The target is a bacterial NADPH-dependent 7-cyano-7-deazaguanine reductase.

Target sequence: MTEKFRQLGSGETKYEYQVNPELLETFTNPYPDRPYKVTFTTQEVTSLCPITGQPDFYRITIRYIPARHCLESKSLKLYLFSFRQSGMFAETMANRILDDLVQVCGPRWMQVESVMNPRGGIGLTVVVEHGVDDLV

Starting nanobody, numbered sequentially along the chain: QVQLQESGGGLVQAGGSLRLSCAASGSSSPIELGTWYRQAPGKQREWVATMFTLGPDMYASSVEGRFTLSRDNAKNTVYLQMNSLKPEDTAVYYCNLLIDEEFYWGQGTQVTVSS

Predicted complex (target, then binder):
């Protein structure tokens, strides 16, 4: 199945259509001595079903305790957009996101929660984690 | 509470056009995603097109170039313009909108394309 995009004129932004973790940027954690949680939530994440070729739509919630680095939110949005033309099971996508983010920012703990909008009956939630959550 | 009203379906000859509307009432929150699906009798529901707030819209290959999404934010409405209709486009069309972190489904509107 070939998916085509209508040009929306989102300005000067270049969109990547292959999963590209090199898009990810970080900044230095301003409070490295105090543990705290950061949460990022987005509802527009899409990948293609590897069986049917149809898109699946996800609410992605990323929660983490930073160590030295924090995720930069604009680059994170562009990274997540890069999944749109990739064929992946929901389980694969959630784990890939976790691995890529951990590699880039090295958190003390990170959780990726992926909730799929069901197309036909079965709801699917994938929760993947790295590290130890010592903040409860 | 959010309710969706689909409209614009009907009977049309092959090669004709229809414009489907999906209007959300009961919320002033913006539509975050707007998706159209269709289901022909005895077949699985299939994805048709999705409107995003970020990046270009997506279309199934079977409708690309013939169907166009648009929106009217003041009316909280998503449209599907269907041109060059073919008998295989005959189906019940459903809209699915993401509003305020929840997905809502319309009840469907019948589109019938005669040869």
């Amino acid at each position: 199945m070939t998916e085509k995009f209508r040009q929306l004129g989102s300005g000067e932004t270049k969109y990547e259509y292959q999963v590209n973790p090199e898009l990810l940027e970080t900044f230095t954690n301003p409070y490295p001595d105090r543990p705290y949680k950061v949460t990022f939530t987005t509802q527009e994440v899409t990948s293609l079903c590897p069986i049917t070729g149809q898109p699946d739509f996800y609410r992605i919630t990323i929660r983490y305790i930073p160590a030295r680095h924090c995720l930069e939110s604009k680059s994170l949005k562009l990274y997540l957009f890069s999944f749109r033309q990739s064929g992946m099971f929901a389980e694969t996508m959630a784990n890939r996101i976790l691995d890529d983010l951990v590699q880039v920012c090295g958190p003390r703990w990170m959780q990726v929660e992926s909730v799929m909008n069901p197309r036909g009956g079965i709801g699917l939630t994938v929760v993947v984690e790295h590290g130890v959550d010592d903040l409860v | 509470q959010v309710q969706l009203q689909e409209s614009g379906g009907g009977l049309v000859q092959a090669g004709g056009s229809l414009r489907l509307s999906c209007a959300a009432s009961g919320s002033s929150s913006p539509i975050e995603l707007g998706t159209w699906y269709r289901q022909a009798p005895g077949k699985q529901r299939e994805w048709v097109a999705t409107m995003f707030t970020l990046g270009p819209d997506m279309y199934a290959s079977s409708v690309e170039g013939r169907f166009t999404l648009s929106r009217d934010n003041a009316k909280n409405t998503v449209y599907l313009q269907m041109n060059s209709l073919k008998p295989e486009d005959t189906a019940v069309y459903y809209c699915n909108l993401l509003i305020d972190e929840e997905f809502y489904w319309g009840q469907g509107t019948q589109v019938t394309v005669s040869s």

All structures and binding effects described here come from computation rather than measurement.

## Candidate 1

The binder receives Phe52→Gln in CDR2 and Leu98→Gln in CDR3. Phe52 lies against target Phe57 and Arg84, and Leu98 against target Gln43. The variant's affinity is estimated to be lower than that of the starting nanobody, which remains the working design. No reliable binding geometry emerges. Both mutations replace a hydrophobic contact with a flexible amide, which may cover these surfaces less well.

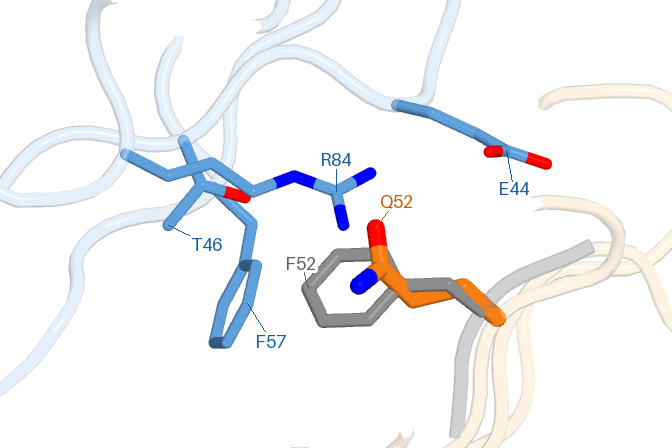
Phe52→Gln, overlaid on the earlier pose near target Glu44, Thr46, Phe57 and Arg84, with the old side chain gray, the new one orange and target residues blue. Throughout, dashed lines are the polar contacts of just the one model drawn; some don't hold up in repeat predictions, and the text doesn't count them.

## Candidate 2

Thr35→Val in CDR1 accompanies Phe52→Tyr. Thr35 only grazes target Phe57, which Phe52 contacts along with target Arg84. For this binder, predicted association is favored over the working design, and both mutations carry forward.

Val35 packs against target Phe57, while Tyr52 rests on target Glu44 and Arg84 and hydrogen-bonds to target Thr46. Binder Pro56 gains contact with target Tyr15, although binder Leu33, Trp47 and Leu54 lose some packing. Valine plausibly suits the aromatic surface better than threonine, and tyrosine adds a polar anchor without giving up the ring.

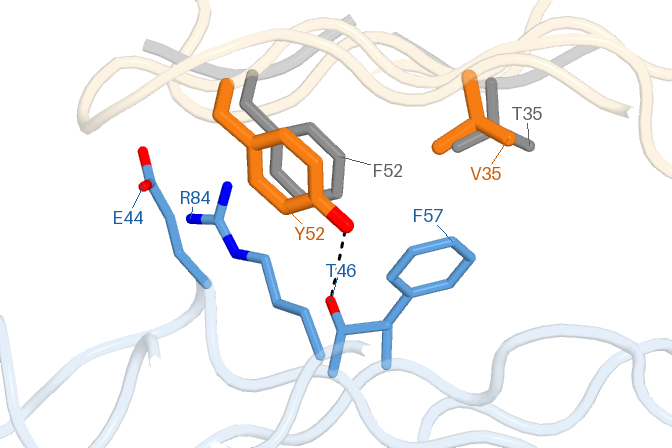
Phe52→Tyr and Thr35→Val with target Glu44, Thr46, Phe57 and Arg84.

## Candidate 3

Thr50→Leu in CDR2 is paired with Leu98→Gln. The original residues touch target Phe57 and Gln43, respectively. Probably, the pair leaves the nanobody binding much less tightly, and it is dropped. The complex cannot be modelled with confidence. Leucine may crowd target Phe57, but Gln98 also appears in candidate 1 and could be responsible.

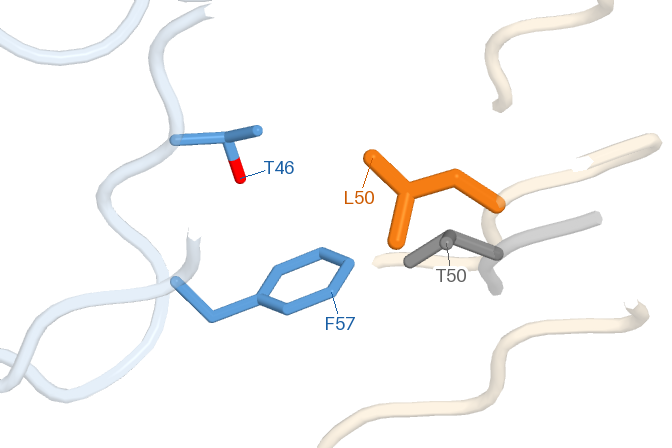
Thr50→Leu with target Thr46 and Phe57.

## Candidate 4

The mutations are Tyr52→Gln and, in CDR3, Glu101→Tyr. Tyr52 contacts target Glu44, Thr46 and Arg84, whereas Glu101 only brushes target Gln43 and Arg59. Affinity is estimated to be far below that of the working design, which stands. The binder's placement is uncertain. Glutamine can hydrogen-bond but lacks tyrosine's broad face, and losing Glu101 removes a negative charge near target Arg59.

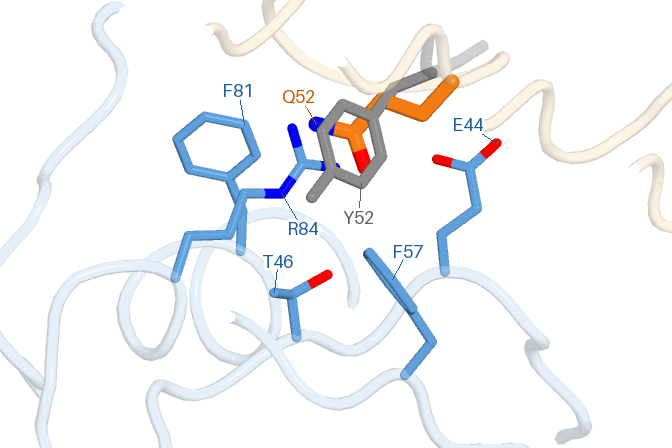
Tyr52→Gln, overlaid on the earlier pose beside target Glu44, Thr46, Phe57 and Arg84.

## Candidate 5

Gly55→Ala and Pro56→Asn alter neighboring CDR2 residues. Gly55 sits at the edge of contact with target Tyr15, Phe81 and Arg84. Pro56 packs against both aromatic rings and forms a backbone hydrogen bond to target Arg84. Predicted association is strongly disfavored relative to the working design, so neither mutation is kept. No dependable pose is found. Asparagine offers neither proline's nonpolar ring nor its backbone restraint, which may unsettle the loop.

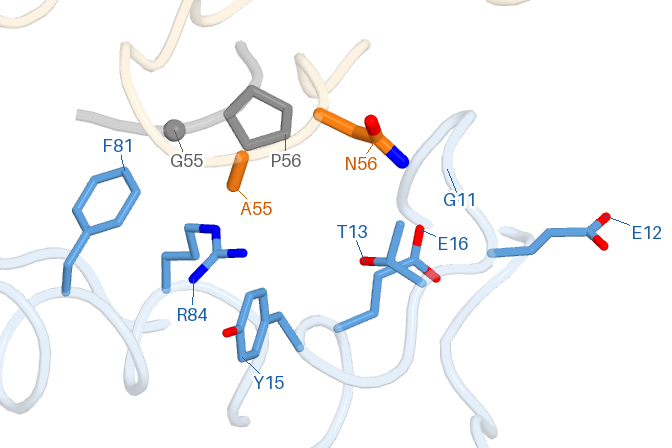
Pro56→Asn and Gly55→Ala with target Tyr15, Phe81 and Arg84.

## Candidate 6

Leu33→Ile in CDR1 comes with Thr53→Val in CDR2. Leu33 touches target Phe57, and Thr53 hydrogen-bonds to target Glu44, partly through the backbone. These mutations probably weaken binding greatly and are discarded. The model settles on no clear arrangement. Valine matches threonine's shape but lacks its hydroxyl, a likely cost beside a carboxylate, though the altered branching at position 33 may also matter.

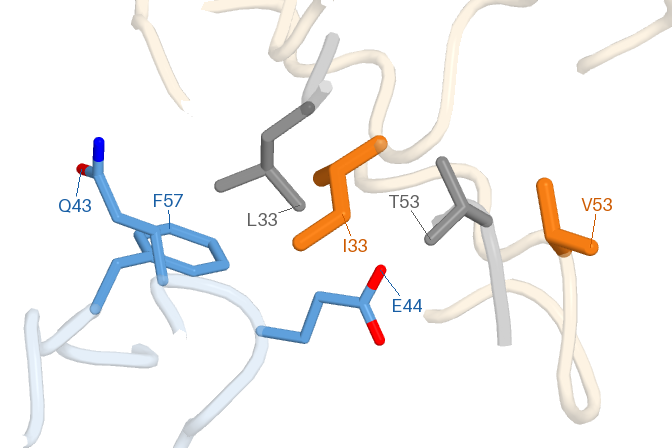
Leu33→Ile and Thr53→Val with target Gln43, Glu44 and Phe57.

## Candidate 7

Leu54→Thr in CDR2 is combined with Leu98→Val. Leu54 lies against target Lys77 and makes backbone hydrogen bonds to target Glu44 and Arg84, while Leu98 touches target Gln43. This variant's affinity is estimated to be higher, and it becomes the working design.

Thr54 makes only marginal contact with its predecessor's partners, and Val98 retains target Gln43. New packing appears elsewhere, with binder Glu32, Leu33 and Tyr37 meeting target Gln43, Glu44 and Arg119, respectively. The smaller side chains may let the nanobody seat more closely, since their own contacts do not explain the gain.

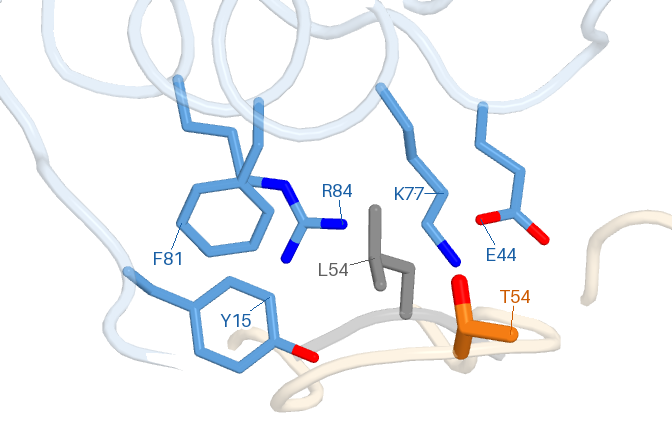
Leu54→Thr with target Glu44, Lys77, Phe81 and Arg84.

## Candidate 8

Glu32→His in CDR1 joins Pro56→Gln. Glu32 contacts target Gln43, and Pro56 engages target Tyr15, Phe81 and Arg84. For the binder carrying both, computed association is heavily disfavored, leaving the working design unchanged.

His32 still meets target Gln43. Gln56 keeps the backbone hydrogen bond to target Arg84 but loses both aromatic partners, and binder Phe103 loses target Pro118. This suggests that proline supplies nonpolar packing that the backbone bond alone cannot replace.

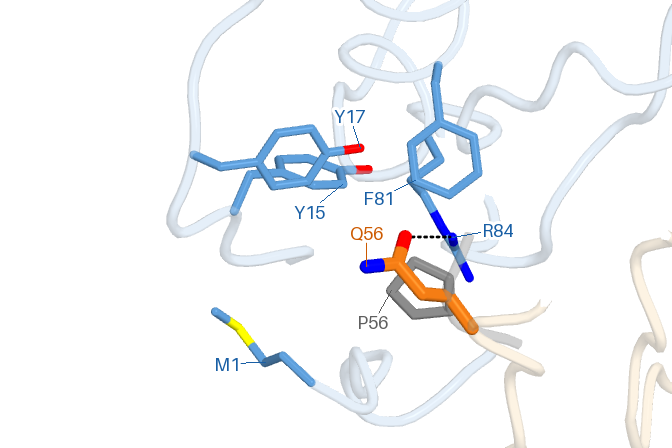
Pro56→Gln with target Tyr15, Tyr17, Phe81 and Arg84.

## Candidate 9

Thr50→Trp and Tyr52→His both fall in CDR2. Thr50 rests on target Phe57, and Tyr52 spans target Glu44, Thr46 and Arg84. The pair probably leaves the nanobody binding far less tightly and is not retained. Its orientation on the target is unresolved. Tryptophan may be too bulky here, and histidine may be too short to reproduce tyrosine's hydrogen bond.

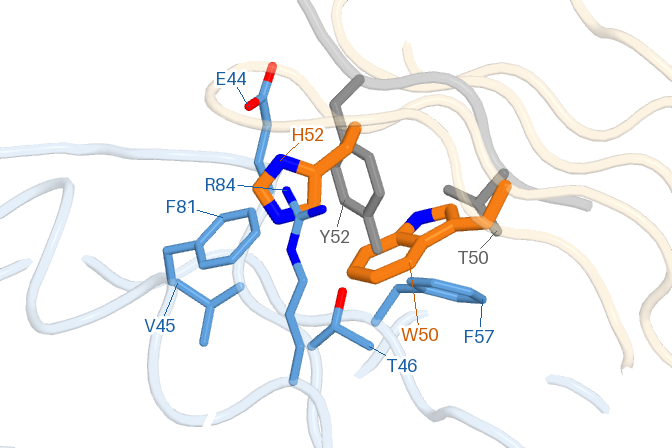
Tyr52→His and Thr50→Trp, overlaid on the earlier pose near target Glu44, Thr46, Phe57 and Arg84.

## Candidate 10

Tyr52→Ser is tested with Phe103→Tyr in CDR3. Tyr52 packs against target Glu44 and Arg84 and bonds to target Thr46, while Phe103 covers target Asn117 and Pro118. Estimated affinity falls far below that of the working design, and the variant is set aside. No trustworthy complex results. Serine keeps a hydroxyl but probably cannot reach as far or fill the ring's space. The effect of Tyr103 cannot be separated from this.

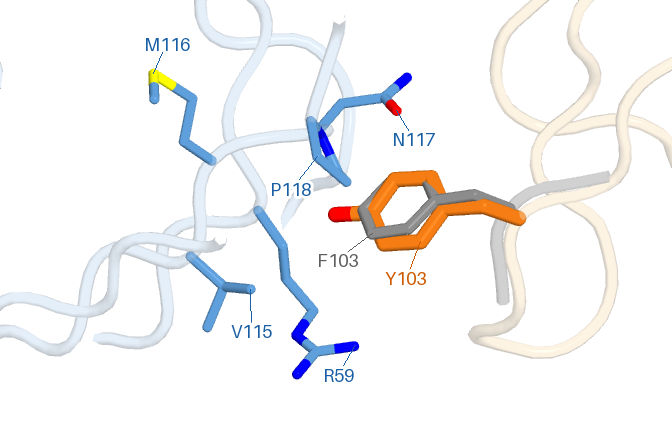
Phe103→Tyr, overlaid on the earlier pose near target Arg59, Asn117 and Pro118.

## Candidate 11

Met58→Leu in CDR2 accompanies Asn96→Gln in CDR3. Met58 lies along target Arg84, and Asn96 hydrogen-bonds to target Asn117. Association is predicted to be much less favorable, so the working design stays.

Leu58 only skims target Thr46, Gln96 only skims target Pro118, and binder Leu33 loses target Glu44. Branched leucine seems to lack methionine's reach, and the longer amide may overshoot its former partner.

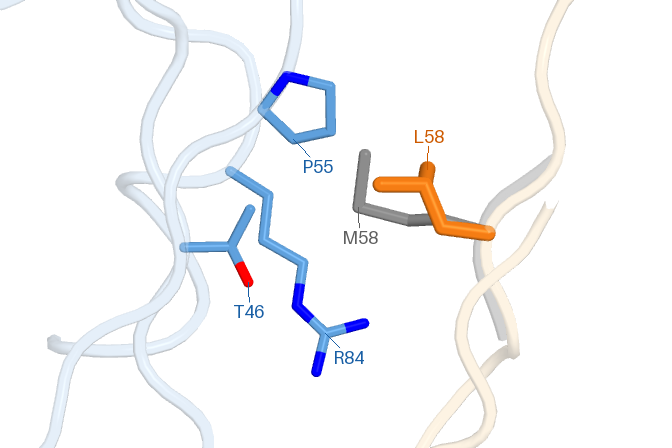
Met58→Leu with target Thr46, Pro55 and Arg84.

## Candidate 12

The binder takes Thr54→Asp and Glu101→Arg. Thr54 is loosely adjacent to target Glu44, Lys77 and Arg84, while Glu101 now packs against target Arg59 and makes a backbone hydrogen bond to it. Binding probably becomes much weaker, and both mutations are dropped. The pose is too uncertain to assign contacts. Charge repulsion is plausible at either site, between binder Asp54 and target Glu44 or between binder Arg101 and target Arg59.

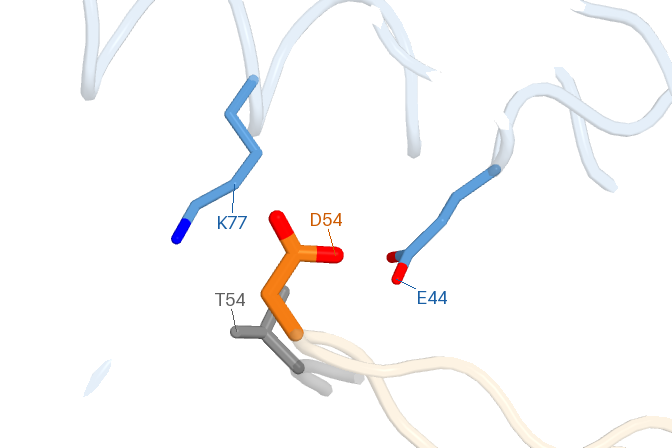
Thr54→Asp, overlaid on the earlier pose beside target Glu44 and Lys77.

## Candidate 13

Val35→Ile is paired with Pro56→Val. Val35 touches target Phe57, and Pro56 sits against target Tyr15 and Phe81 with a backbone bond to target Arg84. The variant's affinity is estimated to be far lower, and it is not adopted. No convincing binding mode appears. Both replacements are nonpolar, so shape may be the issue: isoleucine adds bulk, and valine lacks proline's rigid ring.

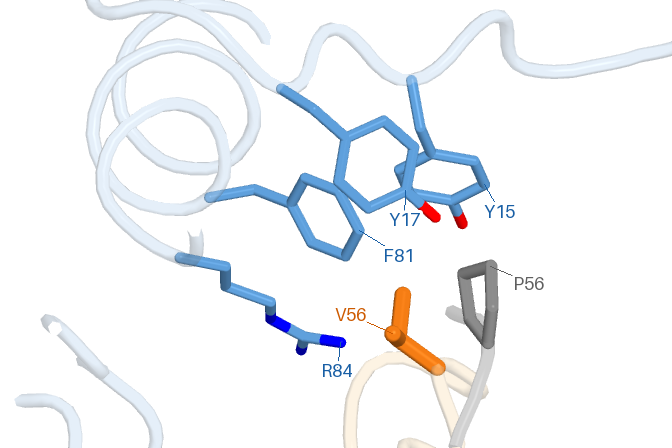
Pro56→Val, overlaid on the earlier pose near target Tyr15, Phe81 and Arg84.

## Candidate 14

Thr53→Val is combined with Phe103→Leu. Thr53 packs against and hydrogen-bonds to target Glu44, while Phe103 contacts target Asn117 and Pro118. Modelled association is strongly disfavored relative to the working design, which is retained. The interface is poorly defined. As in candidate 6, losing the hydroxyl beside target Glu44 is a plausible cause, although neither candidate isolates it.

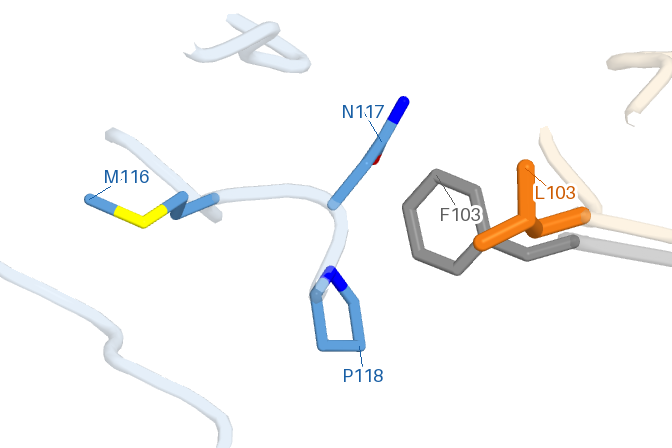
Phe103→Leu with target Met116, Asn117 and Pro118.

## Candidate 15

Glu32→Tyr comes with Phe103→Leu. Glu32 touches target Gln43, and Phe103 rests on target Asn117 and Pro118. The nanobody probably binds far less tightly, and the pair is discarded. Its position again cannot be established. Leu103 is shared with candidate 14 and may fit this target loop poorly, but candidate 8 also replaces Glu32 with a ring, so either site could contribute.

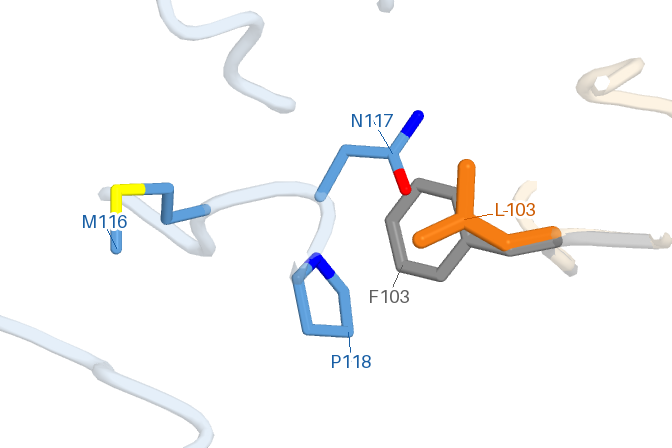
Phe103→Leu, overlaid on the earlier pose near target Met116, Asn117 and Pro118.

## Candidate 16

Met58→Leu is tested with Val98→Ile. Met58 contacts target Arg84, and Val98 contacts target Gln43. Affinity is estimated to be much lower than that of the working design, so neither mutation advances.

Ile98 preserves its contact, whereas Leu58 again leaves target Arg84 and only grazes target Thr46. The repeated loss points toward position 58, though extra bulk at position 98 is not excluded.

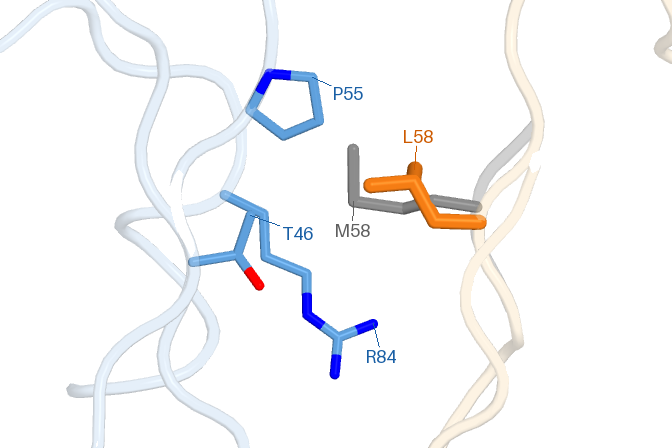
Met58→Leu with target Thr46, Pro55 and Arg84.

## Candidate 17

Gly55→Ser accompanies Phe103→Ile. Gly55 makes only slight contact with target Tyr15, and Phe103 covers target Asn117 and Pro118. For this binder, predicted association is favored over the working design, and both mutations are adopted.

Ser55 packs against target Phe81 and hydrogen-bonds to target Glu44 through backbone and side chain. Binder Thr54 gains a backbone bond to the same glutamate, while binder Leu33 loses contact with it. Ile103 keeps both of phenylalanine's partners. The richer network around the carboxylate is a likely benefit, but the two mutations are not tested separately. The contacts do not reveal whether isoleucine itself fits better than leucine.

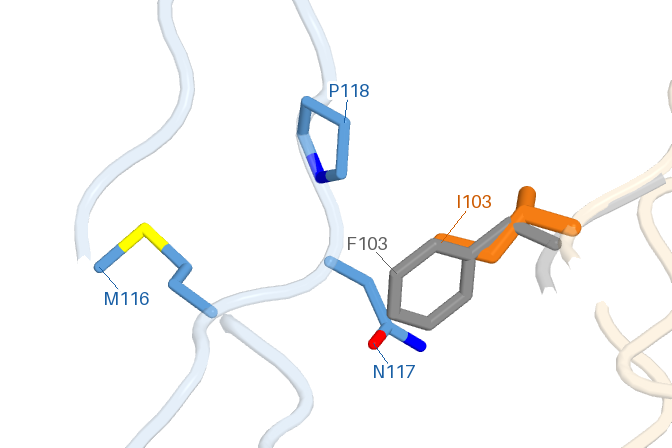
Phe103→Ile with target Met116, Asn117 and Pro118.

## Candidate 18

Tyr52→Arg is paired with Met58→Tyr. Both original residues contact target Thr46 and Arg84, and Tyr52 also touches target Glu44. Probably, these mutations leave the nanobody binding much less tightly, and they are not kept. No well-supported pose is obtained. Binder Arg52 could attract target Glu44 but would also approach the positive target Arg84, and a rigid ring may not fit where methionine bends.

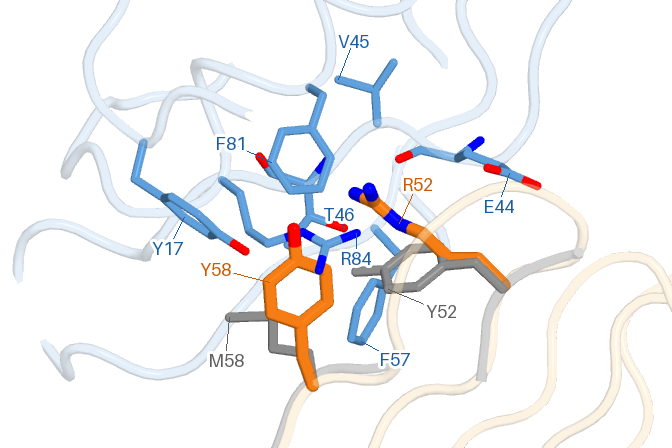
Tyr52→Arg and Met58→Tyr, overlaid on the earlier pose near target Glu44, Thr46, Phe57 and Arg84.

## Final design and target preferences

Candidate 17 is the best design overall, carrying Thr35→Val, Phe52→Tyr, Leu54→Thr, Gly55→Ser, Leu98→Val and Phe103→Ile. Its interface is modelled with confidence, and its predicted binding is far stronger than that of the starting nanobody.

Final sequence: QVQLQESGGGLVQAGGSLRLSCAASGSSSPIELGVWYRQAPGKQREWVATMYTTSPDMYASSVEGRFTLSRDNAKNTVYLQMNSLKPEDTAVYYCNLVIDEEIYWGQGTQVTVSS

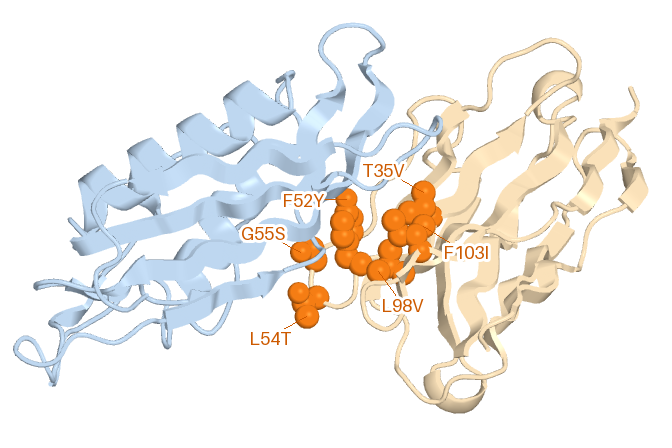
The final complex, with the target pale blue, the binder pale orange and side chains that differ from the start as orange spheres.

The predictions favor an interface centered on CDR2. Small hydroxyl-bearing residues at binder positions 53, 54 and 55 hydrogen-bond to target Glu44, with Thr54 also bonding to target Lys77. Binder Tyr52 combines a packing ring with a hydroxyl that reaches target Thr46. The target helix bearing Phe81 and Arg84 is met by rigid Pro56, which also touches target Tyr15, and by long, flexible Met58.

Target Phe57 is covered by binder Leu33, Val35, Thr50 and framework Trp47, with compact side chains preferred at 35 and 50. Binder Trp47 also engages target Gln54 and Pro55, and binder Tyr37 meets target Arg119. In CDR3, the predictions favor branched nonpolar Val98 against target Gln43 and Ile103 against target Asn117 and Pro118, with acidic Glu101 beside target Arg59.

Because every mutation is tested in a pair, these preferences remain inferences. The predictions argue against replacing binder Tyr52, Pro56 or Met58, removing the hydroxyl at 53, enlarging 50, placing glutamine at 96 or 98, and setting like charges beside target Glu44 or Arg59.